# Designing a minibinder for a Gemmataceae DUF4177 domain-containing protein

Target sequence: MRMFAAVAMSAAVWLVTPEGTASAQEKAAVKWEYAELSFRGAPARPAGKDKDGNEVPATEGTLAIHWTTGDEDLSVKGWDELAKKLKVELKKDSSAVSQKIQVLNGLGAAGWEVVDLQAPIAQPGGFGGPGGGAAARVLMTRMLFKRRVP

Starting binder, 94 residues: GVNDEFQALVDNFKANADTMTQQQLQDFLDDLKELLGRQPDRKVLRKWRKKVRKLRDVISKTSDNVDAVLALQIAIYMVQDAITYYDALEAAAA

A model of the two together, with the target as the first chain:
Amino acid sequence: MRMFAAVAMSAAVWLVTPEGTASAQEKAAVKWEYAELSFRGAPARPAGKDKDGNEVPATEGTLAIHWTTGDEDLSVKGWDELAKKLKVELKKDSSAVSQKIQVLNGLGAAGWEVVDLQAPIAQPGGFGGPGGGAAARVLMTRMLFKRRVP
Amino acid sequence: GVNDEFQALVDNFKANADTMTQQQLQDFLDDLKELLGRQPDRKVLRKWRKKVRKLRDVISKTSDNVDAVLALQIAIYMVQDAITYYDALEAAAA
Repeated sequence: MRMFAAVAMSAAVWLVTPEGTASAQEKAAVKWEYAELSFRGAPARPAGKDKDGNEVPATEGTLAIHWTTGDEDLSVKGWDELAKKLKVELKKDSSAVSQKIQVLNGLGAAGWEVVDLQAPIAQPGGFGGPGGGAAARVLMTRMLFKRRVP
Repeated sequence: GVNDEFQALVDNFKANADTMTQQQLQDFLDDLKELLGRQPDRKVLRKWRKKVRKLRDVISKTSDNVDAVLALQIAIYMVQDAITYYDALEAAAA
């Protein structure tokens, strides 16, 4: 019976609510739903010239952003696009970083709470080989949210 | 040759962009990196950059796969950086 006591203590953390809350009043009227926000991107680069004087055009930055709920699966290339789809009004002329924060604030206003964040450990991009300065392996940031369904 | 392999890589991307998974997109970038390591001359690399930019422009307009567009943007940067890397090696050898 010693093994049951140790297992029960671990299981009790997961299977048994604390004593004093053993009421059934928490019923179907309070429901939780979950969502995931994931994103990664490549930064802008300015125009320039190579060694031979050939023009290298400027390149705009880009993002890949995914918002997934039980009912939605959105894929967009910018925080402004995600804001439109989520009906979050953005401040005019906001930077991409500010737009991201405003989207997160909009999610919070809609009742979403972050319950997990997995930011990637940055990997060195410069290994001295051709193409080594580029972020050939751009790791994704993932955020898990929950909210009460009214 | 290396040019034929590059063209096959681009053609396969174009045909499959809508359904490429994140792993398949990473495999594309890894294959491009290997081709860049074979040291194509800069004339070839400038042609590759142009082809990948055209492909990104097409896919950006015709596909909902935003990860594919990102992968092509990274590919453009990889080719540009390869040109810069080989320029730096040539300058150091002078």

The target site comprises strands and loops between R40 and K77, plus a glycine-rich loop from F127 to R137. All structures and binding outcomes here are predictions, unsupported by measured affinities. Each design makes substitutions in the baseline, meaning the best binder so far.

## Design 1

Q: What follows from R53D in helix 3 and Q73R in helix 4?

A: Predicted binding is much weaker, so the baseline stays. Binder R53 lies against target P57 and hydrogen-bonds to T59, while binder Q73 touches target T62. The variant cannot be placed reliably; charge reversal or arginine's bulk could be responsible.

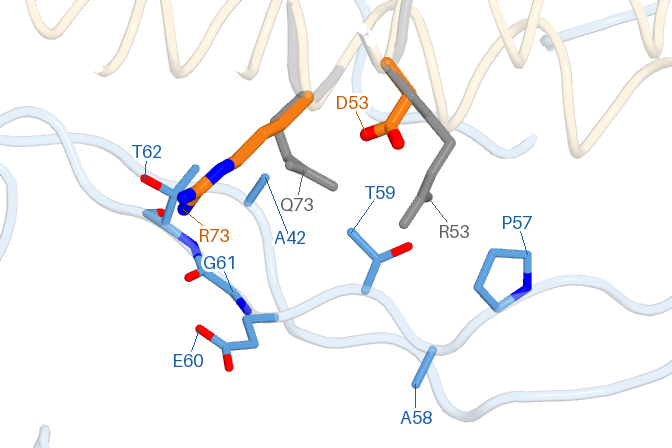
R53D and Q73R overlaid on the baseline pose near target P57, T59 and T62, with old side chains gray, new ones orange and target residues blue. These views use one predicted model apiece and draw its polar contacts as dashes; the text counts only contacts that most of the models share.

## Design 2

Q: How do Q26D in helix 2 and S60D in helix 3 fare?

A: Predicted binding is much stronger, and both enter the baseline. Binder Q26 has no stable contact and S60 only grazes target K77, whereas the aspartates form salt bridges to target R137 and K77, respectively. Binder D60 adds a backbone hydrogen bond with that lysine. Charge complementarity probably helps, though neither substitution is tested alone.

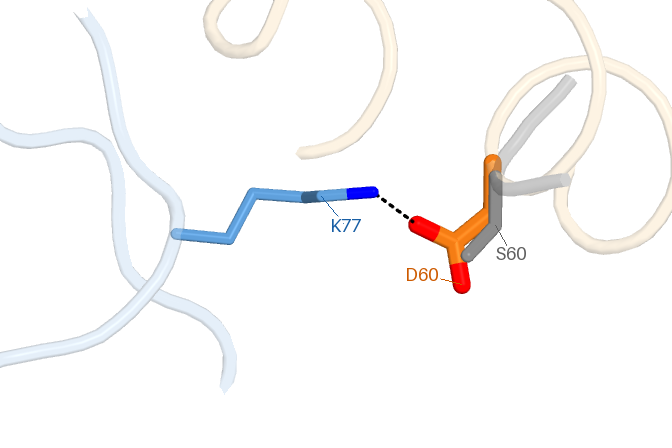
S60D beside target K77.

## Design 3

Q: What do K33E in helix 2 and M78A in helix 4 do?

A: The pair is computed to be highly unfavorable and is dropped. Binder K33 hydrogen-bonds to the backbone of target G133 and A134, and binder M78 rests against target G126 and A135. No dependable pose emerges, perhaps because the hold on this loop is disrupted.

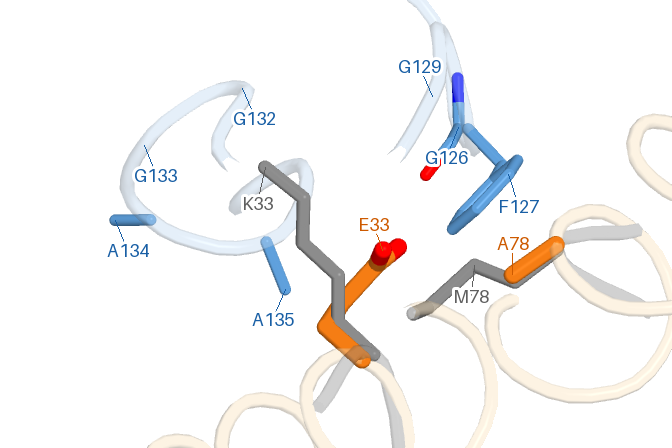
K33E and M78A overlaid on the baseline pose near target G126, G133, A134 and A135.

## Design 4

Q: What happens with V66A and I74V, both in helix 4?

A: Predicted binding is weaker, and neither is kept. Binder V66 contacts target A64, S75, V76 and K77; alanine retains only A64 and K77. Binder position 74 shifts from target V138 to A136. Smaller side chains plausibly bury less nonpolar surface.

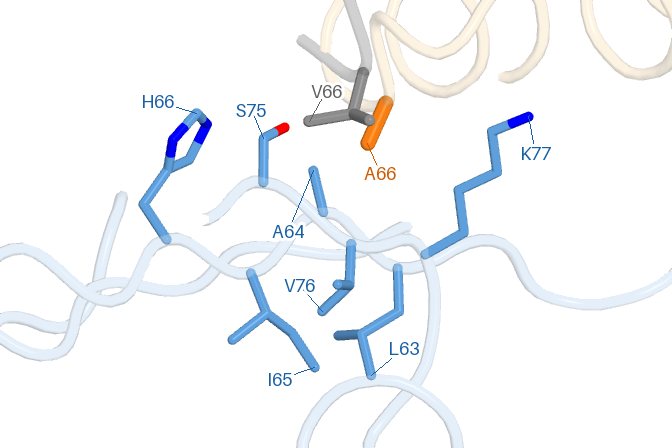
V66A near target A64, S75, V76 and K77.

## Design 5

Q: How does Q73T in helix 4 compare with the baseline?

A: It is computed to be favorable and is carried forward. Glutamine simply rests against target T62, while threonine also hydrogen-bonds to it, suggesting that a short hydroxyl-bearing side chain fits here. Binder R53 and Y77 gain hydrogen bonds to the target backbone at A58 and R45, respectively.

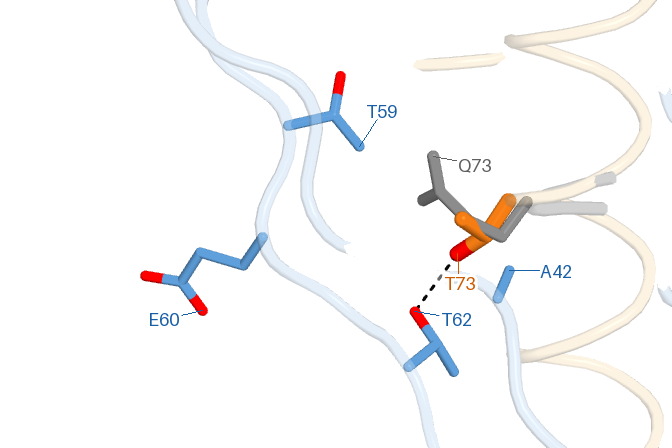
Q73T near target T59 and T62.

## Design 6

Q: What is the effect of Q80L in helix 4?

A: Predicted binding weakens sharply, so glutamine stays. Binder Q80 only brushes target R45, V56 and T59, yet the leucine variant has no trustworthy pose. These faint contacts do not explain the loss.

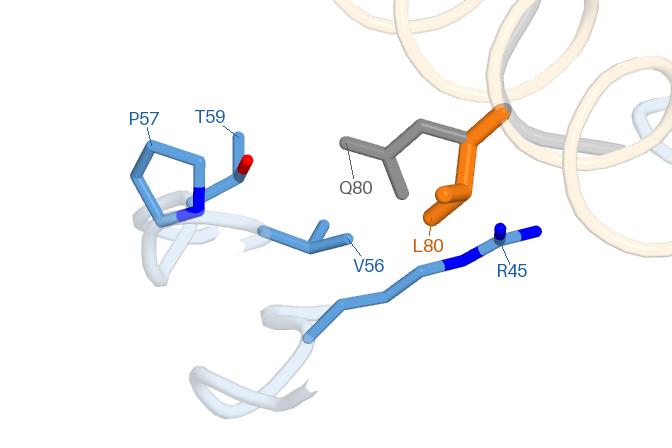
Q80L overlaid on the baseline pose near target R45, V56 and T59.

## Design 7

Q: How does Y77I in helix 4 turn out?

A: Isoleucine is computed to be unfavorable and is set aside. Binder Y77 hydrogen-bonds to the backbone of target P43 and R45 and lies against R45 and T59. Isoleucine keeps only the R45 packing, probably because it lacks tyrosine's reach and hydroxyl.

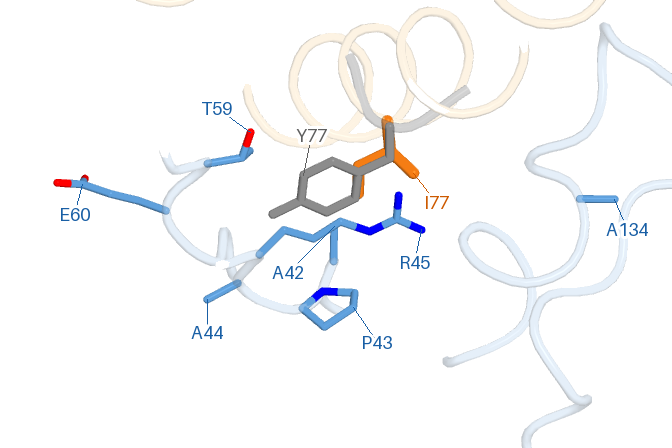
Y77I near target P43, R45 and T59.

## Design 8

Q: What comes of R46N in helix 3 with L70N in helix 4?

A: Much weaker predicted binding rules the pair out. Binder position 46 loses its salt bridges to target D50 and D52. Binder N70 still touches target R40 and G41 but trades packing for hydrogen bonds at A42 and T62. Lost charge pairing or the cost of burying an amide could explain the result.

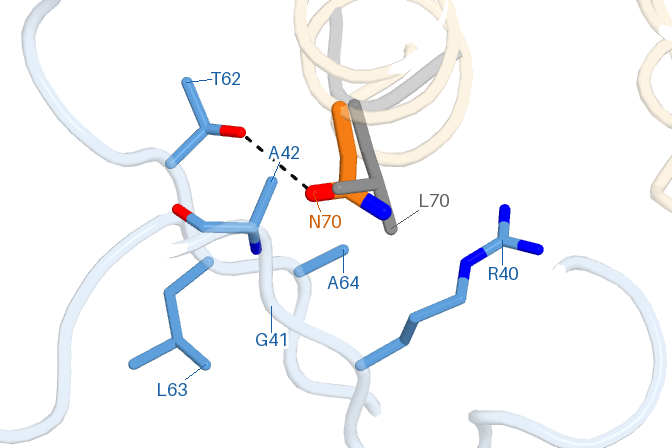
L70N near target R40, G41, A42 and T62.

## Design 9

Q: What does A91E in helix 4 do?

A: Predicted binding is about the same, and alanine stays. Glutamate forms a salt bridge to target K51 where alanine has no lasting contact. Near the binder's end, exposure to water may leave this bridge worth little.

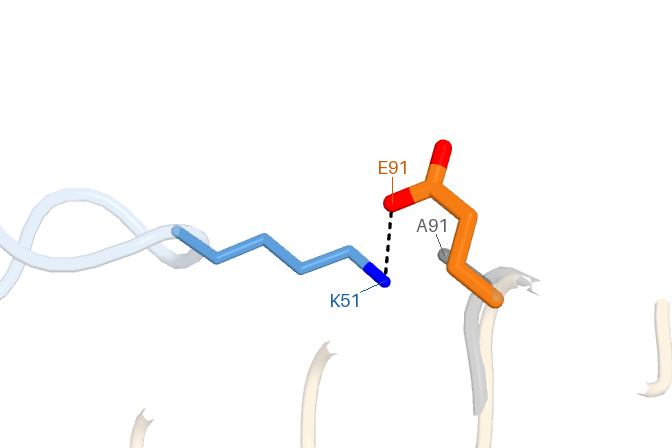
A91E beside target K51.

## Design 10

Q: How do D26Y in helix 2 and D81E in helix 4 perform?

A: They are computed to be strongly unfavorable together and are discarded. Binder D26 now only skims target R137; tyrosine packs against it and hydrogen-bonds to target R40. Binder E81 preserves the salt bridge to target R45 and adds hydrogen bonds to the G133 and A134 backbone. These gains leave the decline unexplained.

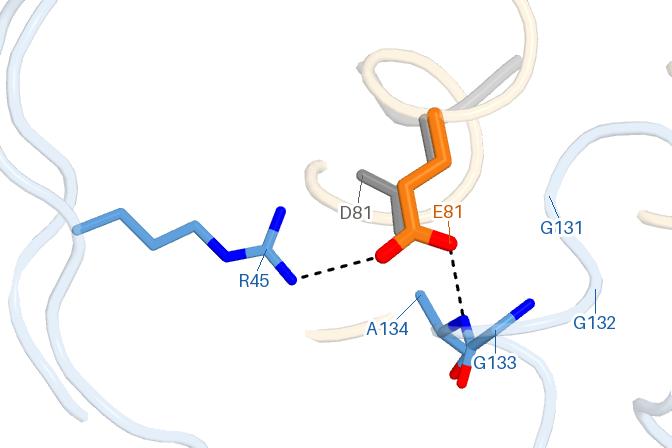
D81E near target R45, G133 and A134.

## Design 11

Q: What results from A82V and Y85M in helix 4?

A: Predicted binding is weaker, so the baseline holds. Binder position 82 is marginal to the interface either way. Binder Y85 lies against target F127, G129 and P130, whereas methionine makes no persistent contact. A flat ring may suit this loop better, although A82V could contribute.

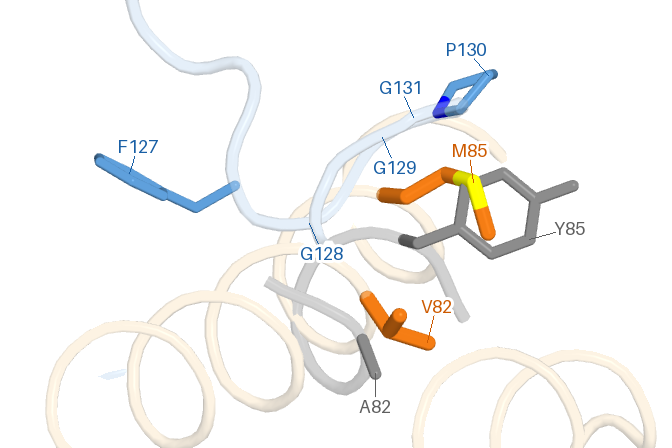
A82V and Y85M near target F127, G128, G129 and P130.

## Design 12

Q: How does P40V in a loop fare with I74L in helix 4?

A: The pair is computed to be neutral and is not adopted. Binder position 40 has no regular partner before or after. Binder I74 touches target R137, and leucine adds A136 and V138, while binder R46 loses its bridge to target D52. These changes may offset each other.

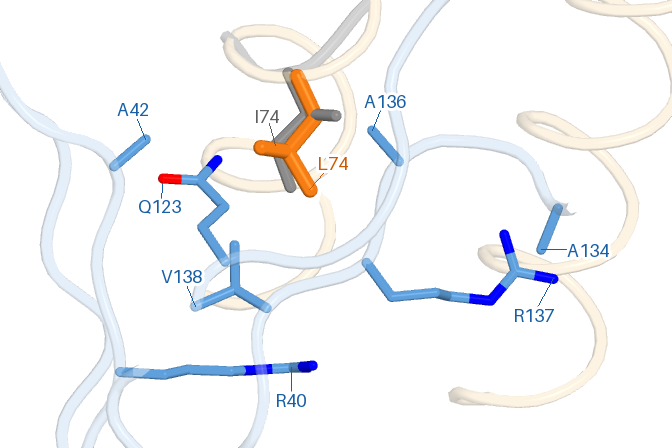
I74L near target A136, R137 and V138.

## Design 13

Q: What follows from G37K in helix 2?

A: Predicted binding hardly changes, so glycine remains. Lysine rests against target P130, which glycine scarcely reaches. Such a flexible side chain may gain little from this contact.

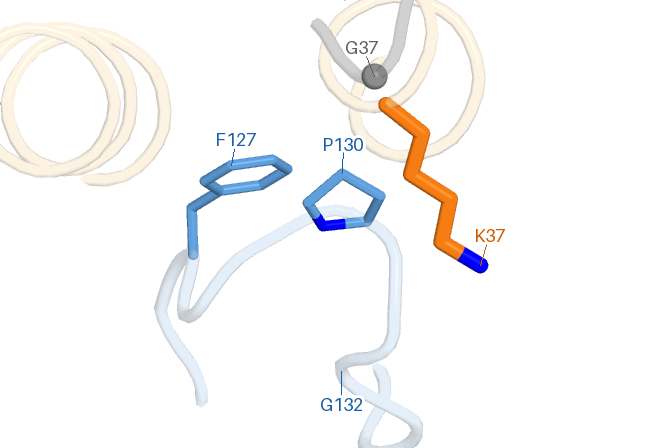
G37K near target F127, P130 and G132.

## Design 14

Q: What happens with L29T in helix 2 and L70Y in helix 4?

A: Predicted binding stays level, and neither is retained. Binder position 29 moves from target R137 to A136. Binder Y70 keeps leucine's contacts with target R40, G41 and A42 and exchanges T62 for V138, suggesting room for a ring.

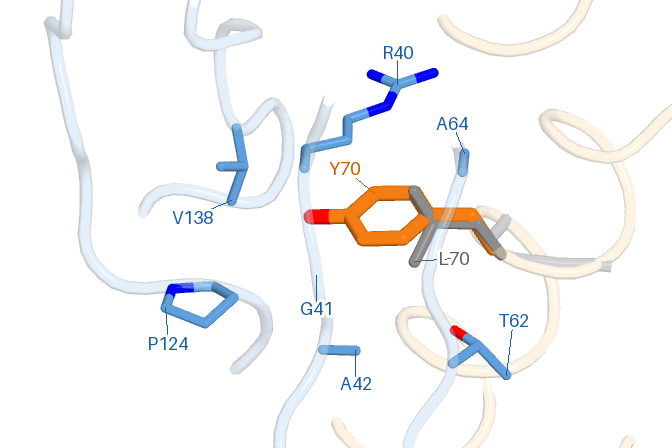
L70Y near target R40, G41, A42 and V138.

## Design 15

Q: How does L70V in helix 4 compare?

A: Valine is computed to be roughly equivalent, so leucine stays. It keeps target R40, G41 and T62, loses A42, and picks up L63, A64 and V138. Binder I74 now covers target A42, which may compensate for the smaller side chain.

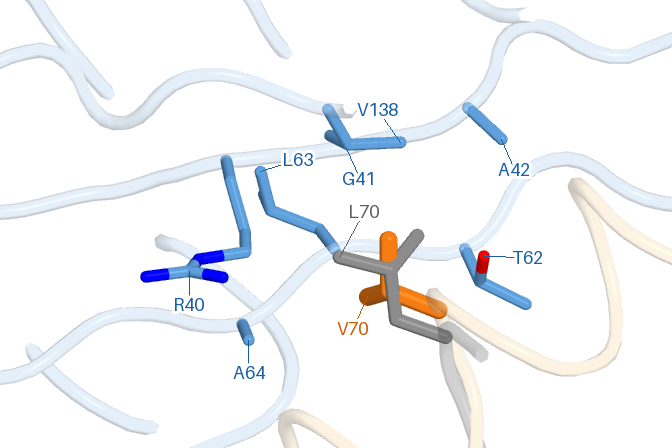
L70V near target R40, T62, L63, A64 and V138.

## Design 16

Q: What do S63D in a loop and D81E in helix 4 produce?

A: Weaker predicted binding leaves the baseline in place. Binder position 63 loses its slight contact with target K77. Binder E81 again bridges to target R45 and reaches G133 and A134, but binder Y77 loses its hydrogen bond to the R45 backbone. The longer acid may disturb its neighbors, though D81E is never tested alone.

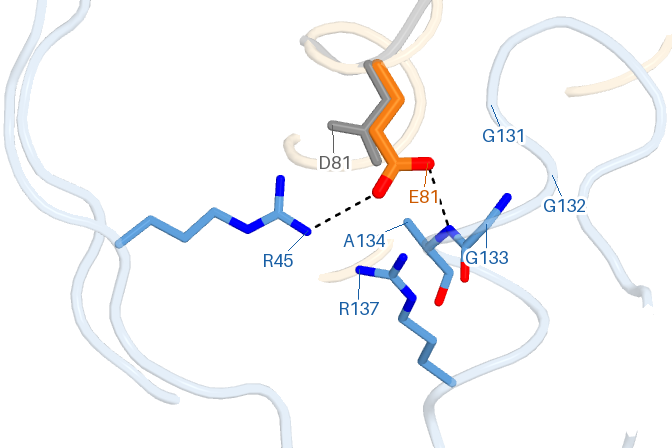
D81E near target R45, G133, A134 and R137.

## Design 17

Q: How do R56E in helix 3 and D87L in helix 4 turn out?

A: The combination is computed to be very unfavorable and is not kept. Binder R56 hydrogen-bonds to target T62, and binder D87 sits against target K51. The variant has no reliable placement; reversing one charge or removing the other could be the cause.

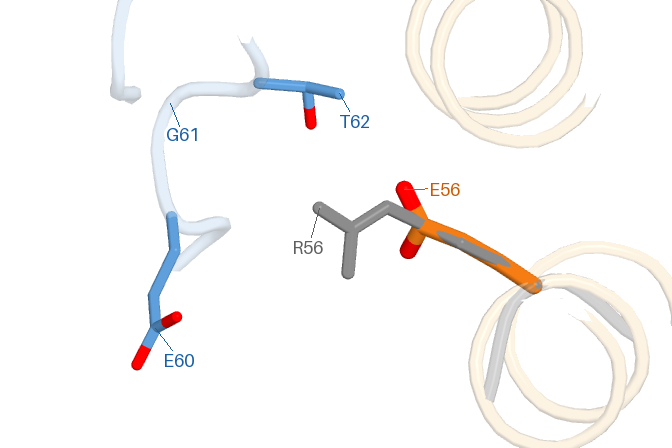
R56E overlaid on the baseline pose near target E60, G61 and T62.

## The overall best and what the target wants

Design 5 ranks best, carrying Q26D, S60D and Q73T, with much stronger predicted binding than the start.

Final sequence: GVNDEFQALVDNFKANADTMTQQQLDDFLDDLKELLGRQPDRKVLRKWRKKVRKLRDVIDKTSDNVDAVLALTIAIYMVQDAITYYDALEAAAA

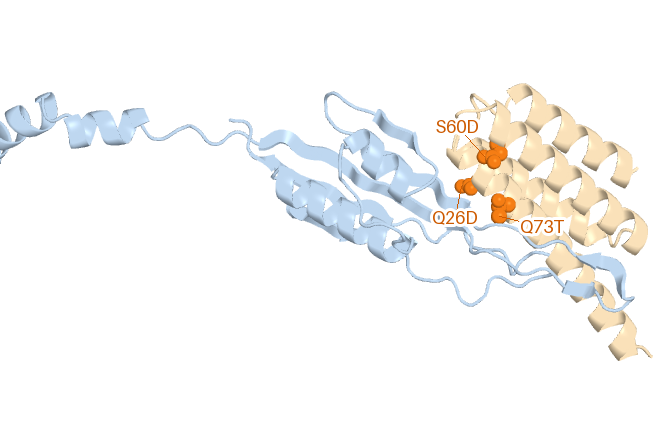
The final complex, with the target pale blue, the binder pale orange, and Q26D, S60D and Q73T as orange spheres.

The predictions favor a helix 4 that combines packing with hydrogen bonds. The clearest preferences are threonine at binder position 73 against target T62, tyrosine at 77 reaching the target backbone, and glutamine over leucine at 80. Paired substitutions suggest keeping nonpolar bulk at binder positions 66 and 74 and an aromatic ring at 85. Position 70 accepts leucine, valine or, alongside L29T, tyrosine.

Around this core, the models favor complementary charges: binder R46 with target D50 and D52, binder D60 with target K77, binder D81 with target R45, and a helix 2 acid with target R137, a bridge made by binder D30 in the final design. On the evidence of paired changes, they disfavor acids at binder positions 33, 53 and 56, alanine at 78, glutamate at 81 and leucine at 87. Extra contacts at binder positions 37 and 91 bring no predicted gain.